The binder covered a largely hydrophobic patch on the helices of a putative transcription initiation factor IIB from Bilateria, possibly a single domain of that protein. Alanine, valine, isoleucine and leucine lined the patch, and loops carrying several arginines bordered it. All structures were predicted, and every statement about binding rests on a computed assessment of their interfaces, not on measurement.

Target sequence: MSSPGAGPSKARNRRSPISVAAAAIYMASQASDQKRSQKEIGDIAGVADVTIRQSYKLIYPRANELFPADFKFQTRVEDLPPP

Starting binder: NEEEEDEFIEDLIEEVVEELEEQLPPPLSPDDEEELELITRQAVRIFYKLNKKSNLSDEELREEAYSIYRFAFNVWRFLLELEEEEEEEEEQ

A model of the two together, with the target as the first chain:
Amino acid sequence: MSSPGAGPSKARNRRSPISVAAAAIYMASQASDQKRSQKEIGDIAGVADVTIRQSYKLIYPRANELFPADFKFQTRVEDLPPP
Amino acid sequence: NEEEEDEFIEDLIEEVVEELEEQLPPPLSPDDEEELELITRQAVRIFYKLNKKSNLSDEELREEAYSIYRFAFNVWRFLLELEEEEEEEEEQ
Repeated sequence: MSSPGAGPSKARNRRSPISVAAAAIYMASQASDQKRSQKEIGDIAGVADVTIRQSYKLIYPRANELFPADFKFQTRVEDLPPP
Repeated sequence: NEEEEDEFIEDLIEEVVEELEEQLPPPLSPDDEEELELITRQAVRIFYKLNKKSNLSDEELREEAYSIYRFAFNVWRFLLELEEEEEEEEEQ
């Protein structure tokens, strides 16, 4: 069974905005005192937790550069959970 | 009152984006600016829903939105740089 659909998809060279936003919130939450799971954030954002993990994996190596200067760390960047 | 909350969040995002664009004049195309705004909107919305019960004041919400925008901007720039590095390696 095949559905009529759009023609060939355009090549996408950017990550989904919602996936990036969810991963950013996940990382920030892990550095704070109110840690949130990928599933909890995914339920709110409407994305699968594996999608959040994939985006988190990409930003994790540079976590120390991503936080704004006034961020209040309760967990050091080196102690953030690995992907 | 969901309509009022959505309007508040959108007004807050617009204010924060305008202020940061003045500080950090971007070499961004209109498409890139739109993408950054979408990412920021989603991040602020997720943050708000996670913390809705915290009874944050308007000032506290504004400060958090400002912080979230800067974080989202840094994440977005990093991902663009990573994509550019991968393209350069393929061309070598």

The starting binder engaged the target through its second and third helices. Helix 2, from L38 to L50, ran past target P17, I18, A21, I25 and I44. Helix 3, from R70 to E83, reached target A24, M27, I59, L66 and their neighbours. Each mutant was compared with its parent, the best design up to that point.

## Mutant 1: L38->F and F78->D

Together, L38->F and F78->D were predicted to weaken binding, and neither was kept. In helix 2, F38 met target P17 as the leucine had. In helix 3, the ring of F78 had rested against target I59 and R62. The aspartate formed a salt bridge with R62 and touched L66, but it left I59 and lay near the like charge of target E65. Binder L79 also lost I59, while binder A43 lost target A21. Reduced hydrophobic contact and charge repulsion may have outweighed the new ion pairs, which included binder E83 with target R12, although a cost from F38 could not be excluded.

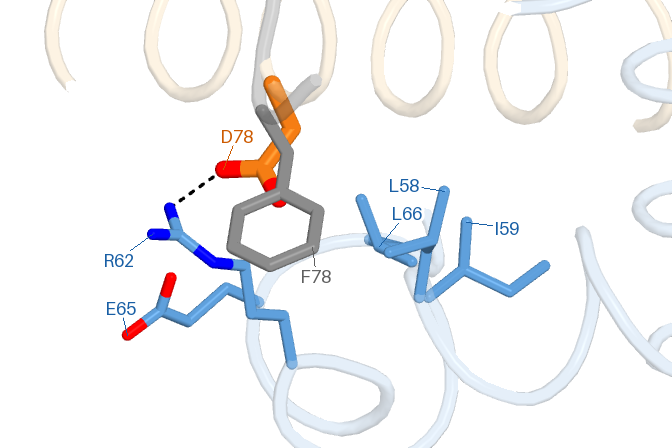
F78->D beside target L58, I59, R62, E65 and L66, with the old side chain in gray, the new one in orange and target residues in blue. Throughout, dashed lines are the polar contacts of just the one model drawn; the text counts only contacts that most of the models share.

## Mutant 2: L80->R

With L80->R in helix 3, the binder was predicted to bind more tightly. Neither side chain made a lasting contact with the target, so the contacts did not explain the gain. Arginine generally tolerates solvent better than leucine, which may have suited this position. This mutant became the parent.

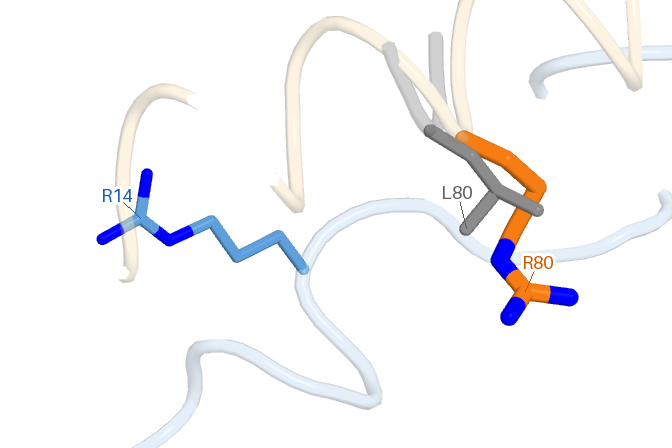
L80->R shown with target R14.

## Mutant 3: F71->M

The replacement F71->M was predicted to be neutral, and the parent was retained. Binder F71, in helix 3, had occupied a hydrophobic site formed by target A24, M27, A28, L66, F67 and P68. Methionine, also nonpolar but more flexible, reached all of these except L66. Elsewhere, binder I46 lost target A22, and the salt bridges from binder E83 and E86 to target R15 and R14 disappeared without evident cost.

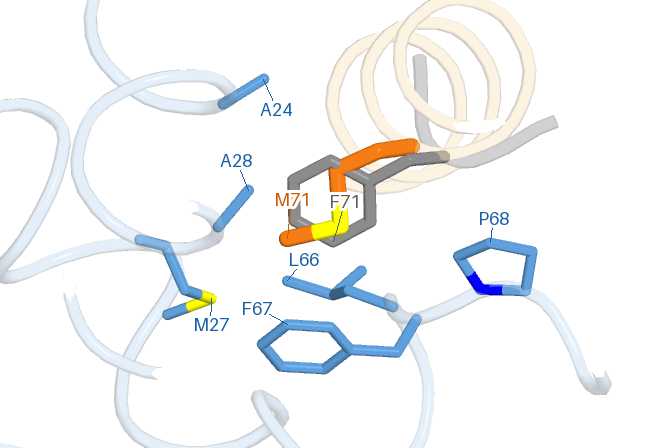
F71->M among target A24, M27, A28, L66, F67 and P68.

## Mutant 4: F71->E

Predicted affinity was about the same after F71->E, which was not adopted. Glutamate remained against target A24, M27 and F67 but gave up A28, L66 and P68. A charge in such nonpolar surroundings would normally be costly, and the contacts offered no reason for the tolerance. Taken with the methionine, this suggested that the many contacts of the aromatic ring did not make it essential.

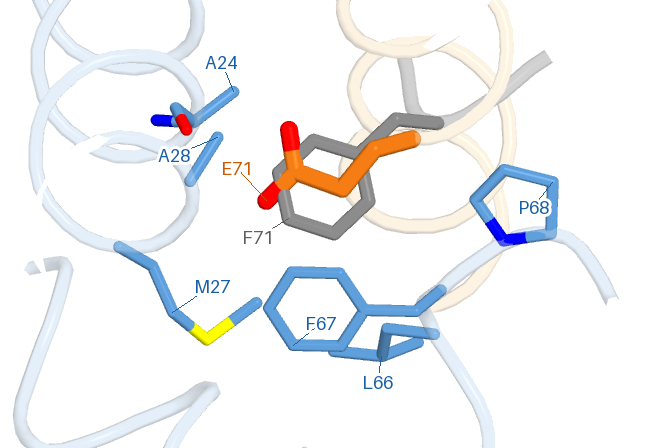
F71->E with target A24, M27, A28, L66, F67 and P68.

## Mutant 5: F78->Y

F78->Y left the predicted strength of binding essentially unchanged. Tyrosine preserved the ring's contacts with target I59 and R62 and added a hydrogen bond to the backbone of target L58, while binder E87 came against target K10. A hydrogen bond may gain little when it replaces bonds to water. The parent kept its phenylalanine.

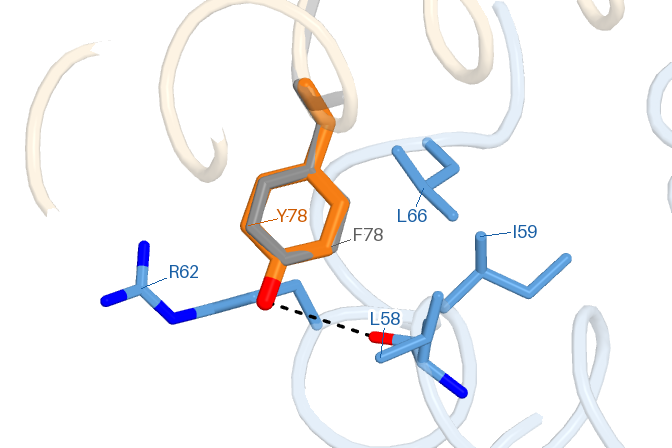
F78->Y near target L58, I59, R62 and L66.

## Mutant 6: N74->F

N74->F was predicted to destabilize the complex and was discarded. The asparagine, in helix 3, had both touched target L66 and hydrogen-bonded to its backbone. Phenylalanine could not form that bond and only grazed L66. The larger ring thus appeared to sacrifice a well-placed polar interaction without finding hydrophobic contact in return.

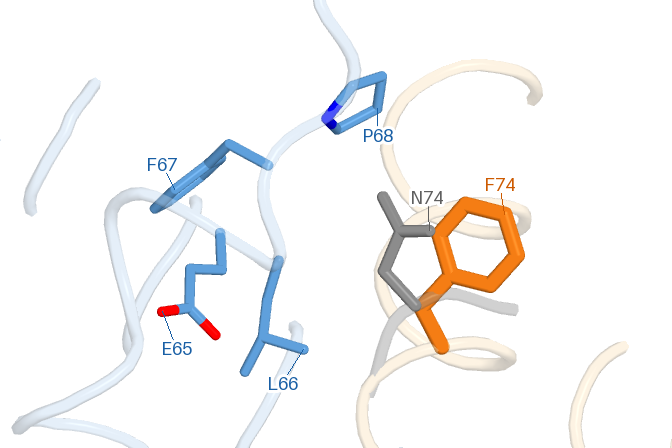
N74->F next to target E65, L66, F67 and P68.

## Mutant 7: E86->S

The effect of E86->S was predicted to be neutral. Near the end of helix 3, the glutamate had formed a salt bridge with R14 in a target loop, whereas serine had no persistent partner. Binder L50 and L79 also lost touch with target I41 and R15, respectively. The ion pair probably contributed little, as is common at the wet rim of an interface. The parent was unchanged.

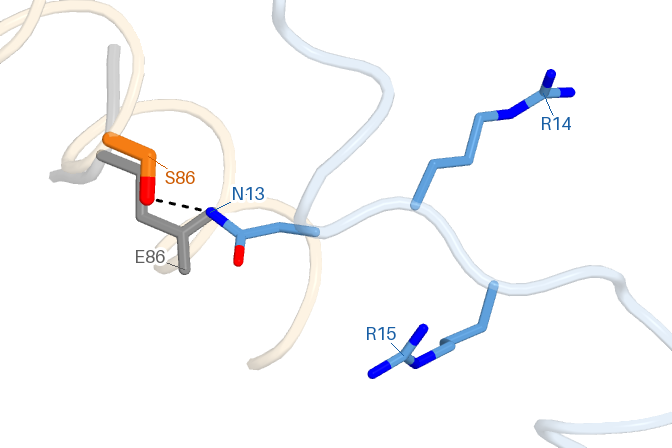
E86->S alongside target N13, R14 and R15.

## Mutant 8: S67->I

Predicted affinity increased with S67->I. The serine, in helix 3, had only brushed target P68 and F71, whereas isoleucine settled against target F71. A branched hydrocarbon side chain suits an aromatic neighbour, and it plausibly extended the hydrophobic interface onto this loop. The replacement joined R80 in the new parent.

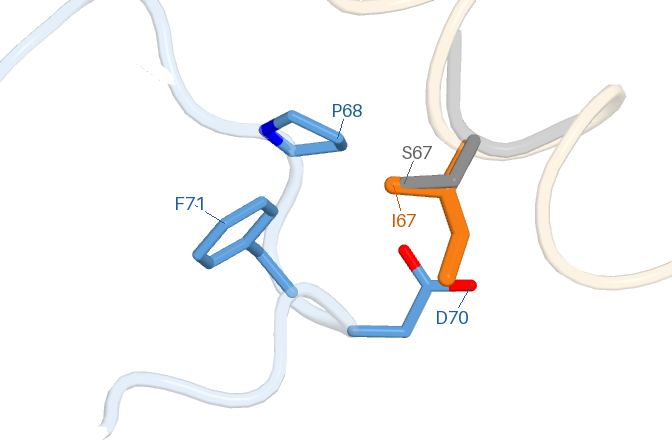
S67->I facing target P68, D70 and F71.

## Mutant 9: L50->K

L50->K was predicted neither to strengthen nor to weaken binding appreciably, and it was not carried forward. The leucine, in helix 2, had contacted target R36, E40, I41 and I44. Lysine retained R36 and I41 but exchanged the others for I25 and S29, and nearby contacts shifted in both directions. The backbone hydrogen bond to R36 survived. That bond and the long aliphatic stem of lysine may explain why the charge was tolerated.

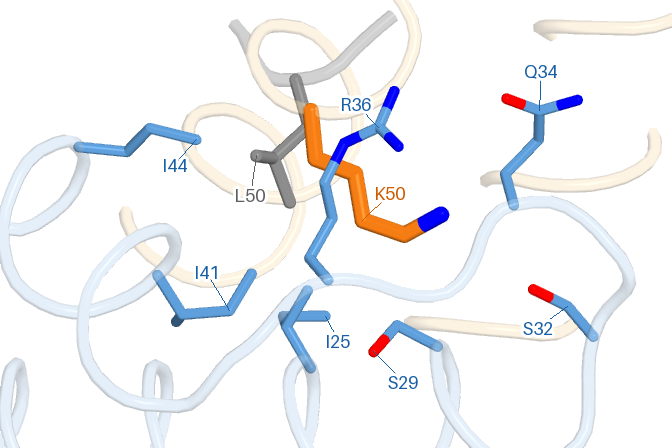
L50->K surrounded by target I25, S29, R36, I41 and I44.

## Mutant 10: Q42->R and E86->D

The combination of Q42->R and E86->D was predicted to bind much more weakly and was rejected. R42, in helix 2, contacted target I18 as the glutamine had. The shorter D86 lost the salt bridge to target R14, which paired with binder E83 instead. Because serine at position 86 had removed the same bridge harmlessly, suspicion fell on a bulky cation beside the nonpolar I18 and near an arginine-rich loop. R42 was never tested alone, however.

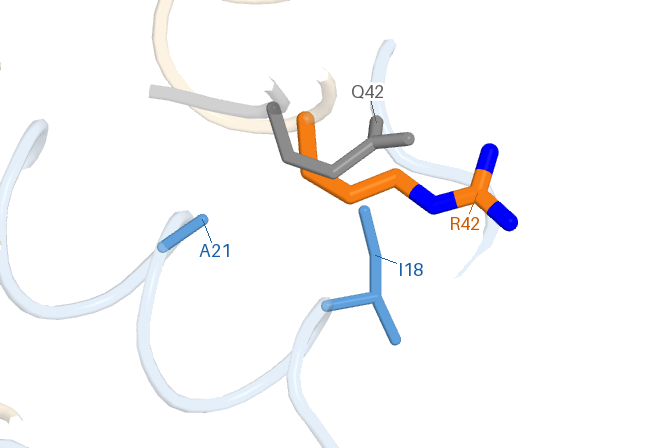
Q42->R with target I18 and A21.

## Mutant 11: K49->Q and F78->Y

K49->Q combined with F78->Y was predicted to be beneficial. Q49, in helix 2, kept the lysine's contact with target I44, and Y78 kept those with target I59 and R62, this time without the hydrogen bond to L58. Binder I67 additionally reached target D70. Tyrosine alone had been neutral in an earlier parent, so removing the charge beside I44 may have helped, but the glutamine was not isolated and the two could have acted jointly. Both replacements passed into the parent.

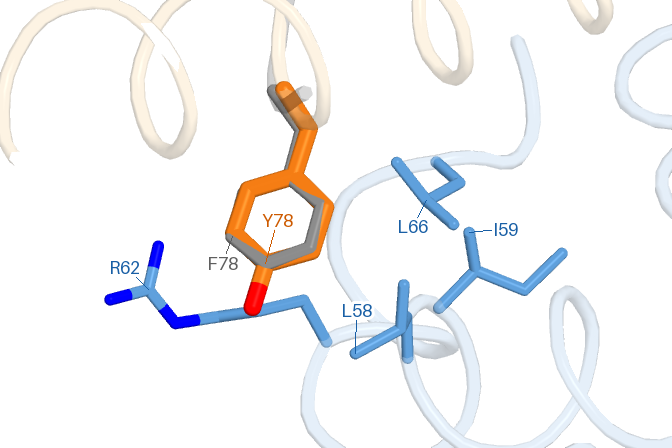
F78->Y shown against target L58, I59, R62 and L66.

## Mutant 12: D31->E and E35->D

Predicted affinity decreased with D31->E and E35->D, so the parent stood. Both replacements lay in helix 2 and conserved charge. Position 31 had no regular target partner in either form, and position 35 traded a glancing contact with target R15 for one with P17. These small changes did not account for the loss, though the lower helix propensity of aspartate at position 35 may have contributed.

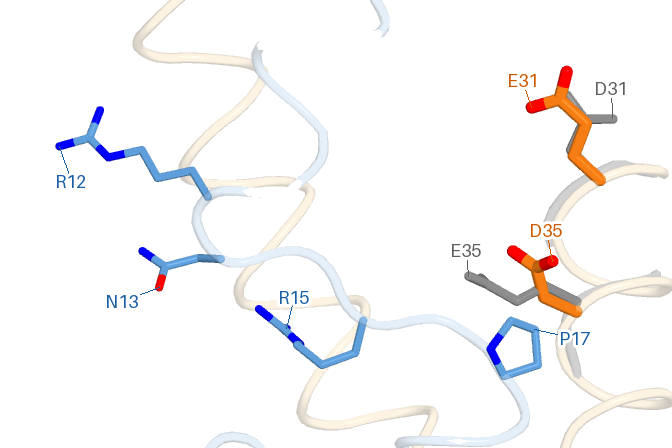
E35->D and D31->E with target R12, N13, R15 and P17.

## Mutant 13: I68->V

Shortening a helix 3 side chain by I68->V was predicted to be deleterious. Valine still touched target I25, but the adjacent binder I67 lost target D70. With one carbon fewer, valine probably filled the space beside I25 less completely. The isoleucine was retained.

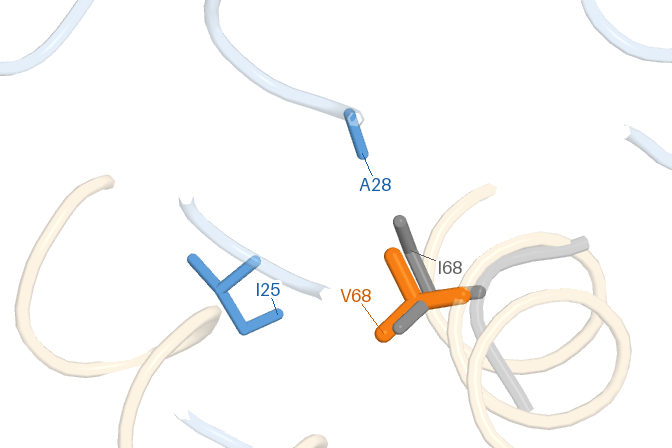
I68->V near target I25 and A28.

## Mutant 14: A72->S and E86->T

A72->S and E86->T, both in helix 3, were together predicted to weaken binding and were dropped. The faint contact of A72 with target A24 vanished, and binder V75 also lost A24, although binder A43 gained target A21. In this comparison neither residue at position 86 engaged the target consistently. A hydroxyl near the nonpolar core was a plausible cause, but both new residues also favor helices less than the originals, and their effects were not separated.

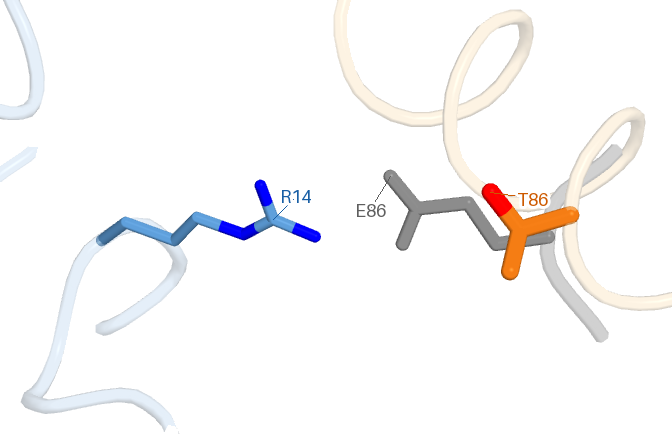
E86->T shown with target R14.

## Mutant 15: E35->F and L38->F

E35->F with L38->F was predicted to destabilize the complex greatly, and the parent was kept. E35 had been in marginal contact with target R15, and L38 had lain against P17. In the mutant, both rings met P17. Binder Y78 gained a hydrogen bond to the backbone of target L58, while binder I67 lost target D70. Crowding around the proline, or removal of an acid near the arginine-rich loop, could have been responsible.

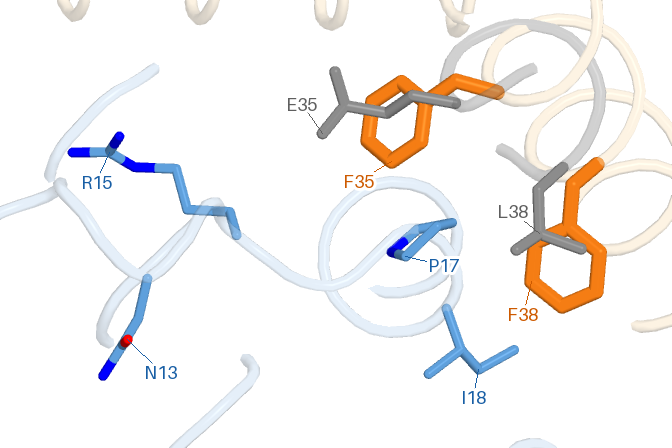
E35->F and L38->F around target N13, R15, P17 and I18.

## Mutant 16: L38->V and E83->Y

A large decrease in predicted affinity followed L38->V and E83->Y, and neither was retained. The smaller V38 still reached target P17. Binder E83 had touched target N13 and formed a salt bridge with R15, whereas tyrosine lay along R12, N13 and R14 without a complementary charge. Loss of the acid and a looser fit at P17 were both possible causes. The bridge alone was a doubtful explanation, since it had also disappeared in the neutral F71->M mutant.

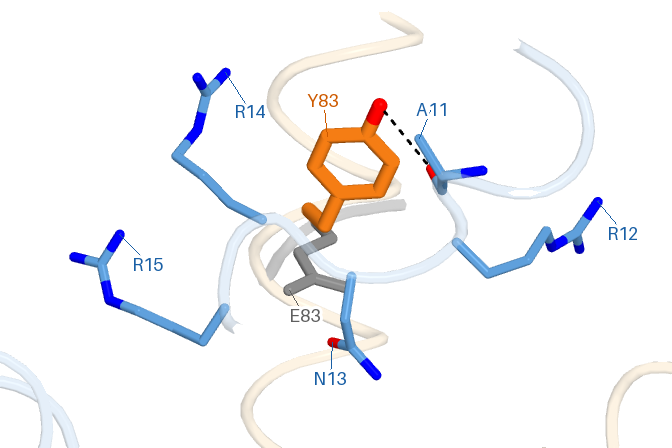
E83->Y along target A11, R12, N13, R14 and R15.

## The final design and the target's preferences

The best design was mutant 11, carrying K49->Q, S67->I, F78->Y and L80->R. It was predicted to bind far more tightly than the starting binder, and its interface was modelled with confidence.

Final binder: NEEEEDEFIEDLIEEVVEELEEQLPPPLSPDDEEELELITRQAVRIFYQLNKKSNLSDEELREEAYIIYRFAFNVWRYLRELEEEEEEEEEQ

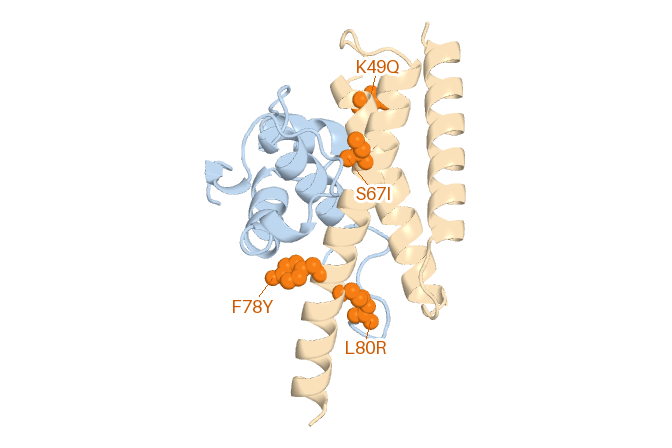
The final complex, with the target in pale blue, the binder in pale orange and the side chains that differ from the start as orange spheres.

The predictions favored broad nonpolar coverage of the target's helices. Binder I39, A43, I46, V75 and L79 supplied much of it, although they were never varied. Isoleucine was preferred at binder position 67, against target F71, and at position 68, against target I25. Asparagine suited position 74, where it bonded to the backbone of target L66, and either phenylalanine or tyrosine suited position 78, over target I59 and R62. Arginine was preferred to leucine at position 80, outside the interface, and glutamine at position 49 was favored in combination with Y78. Positions 50 and 71 accepted the alternatives tried, despite their many contacts.

The predictions argued against a bulky ring at position 74 and a shorter side chain at position 68. With less certainty, because the evidence came from paired replacements, they favored keeping L38, Q42 and A72, retaining E35 and E83 near the arginine-rich loop, and avoiding an acid at position 78 beside target E65.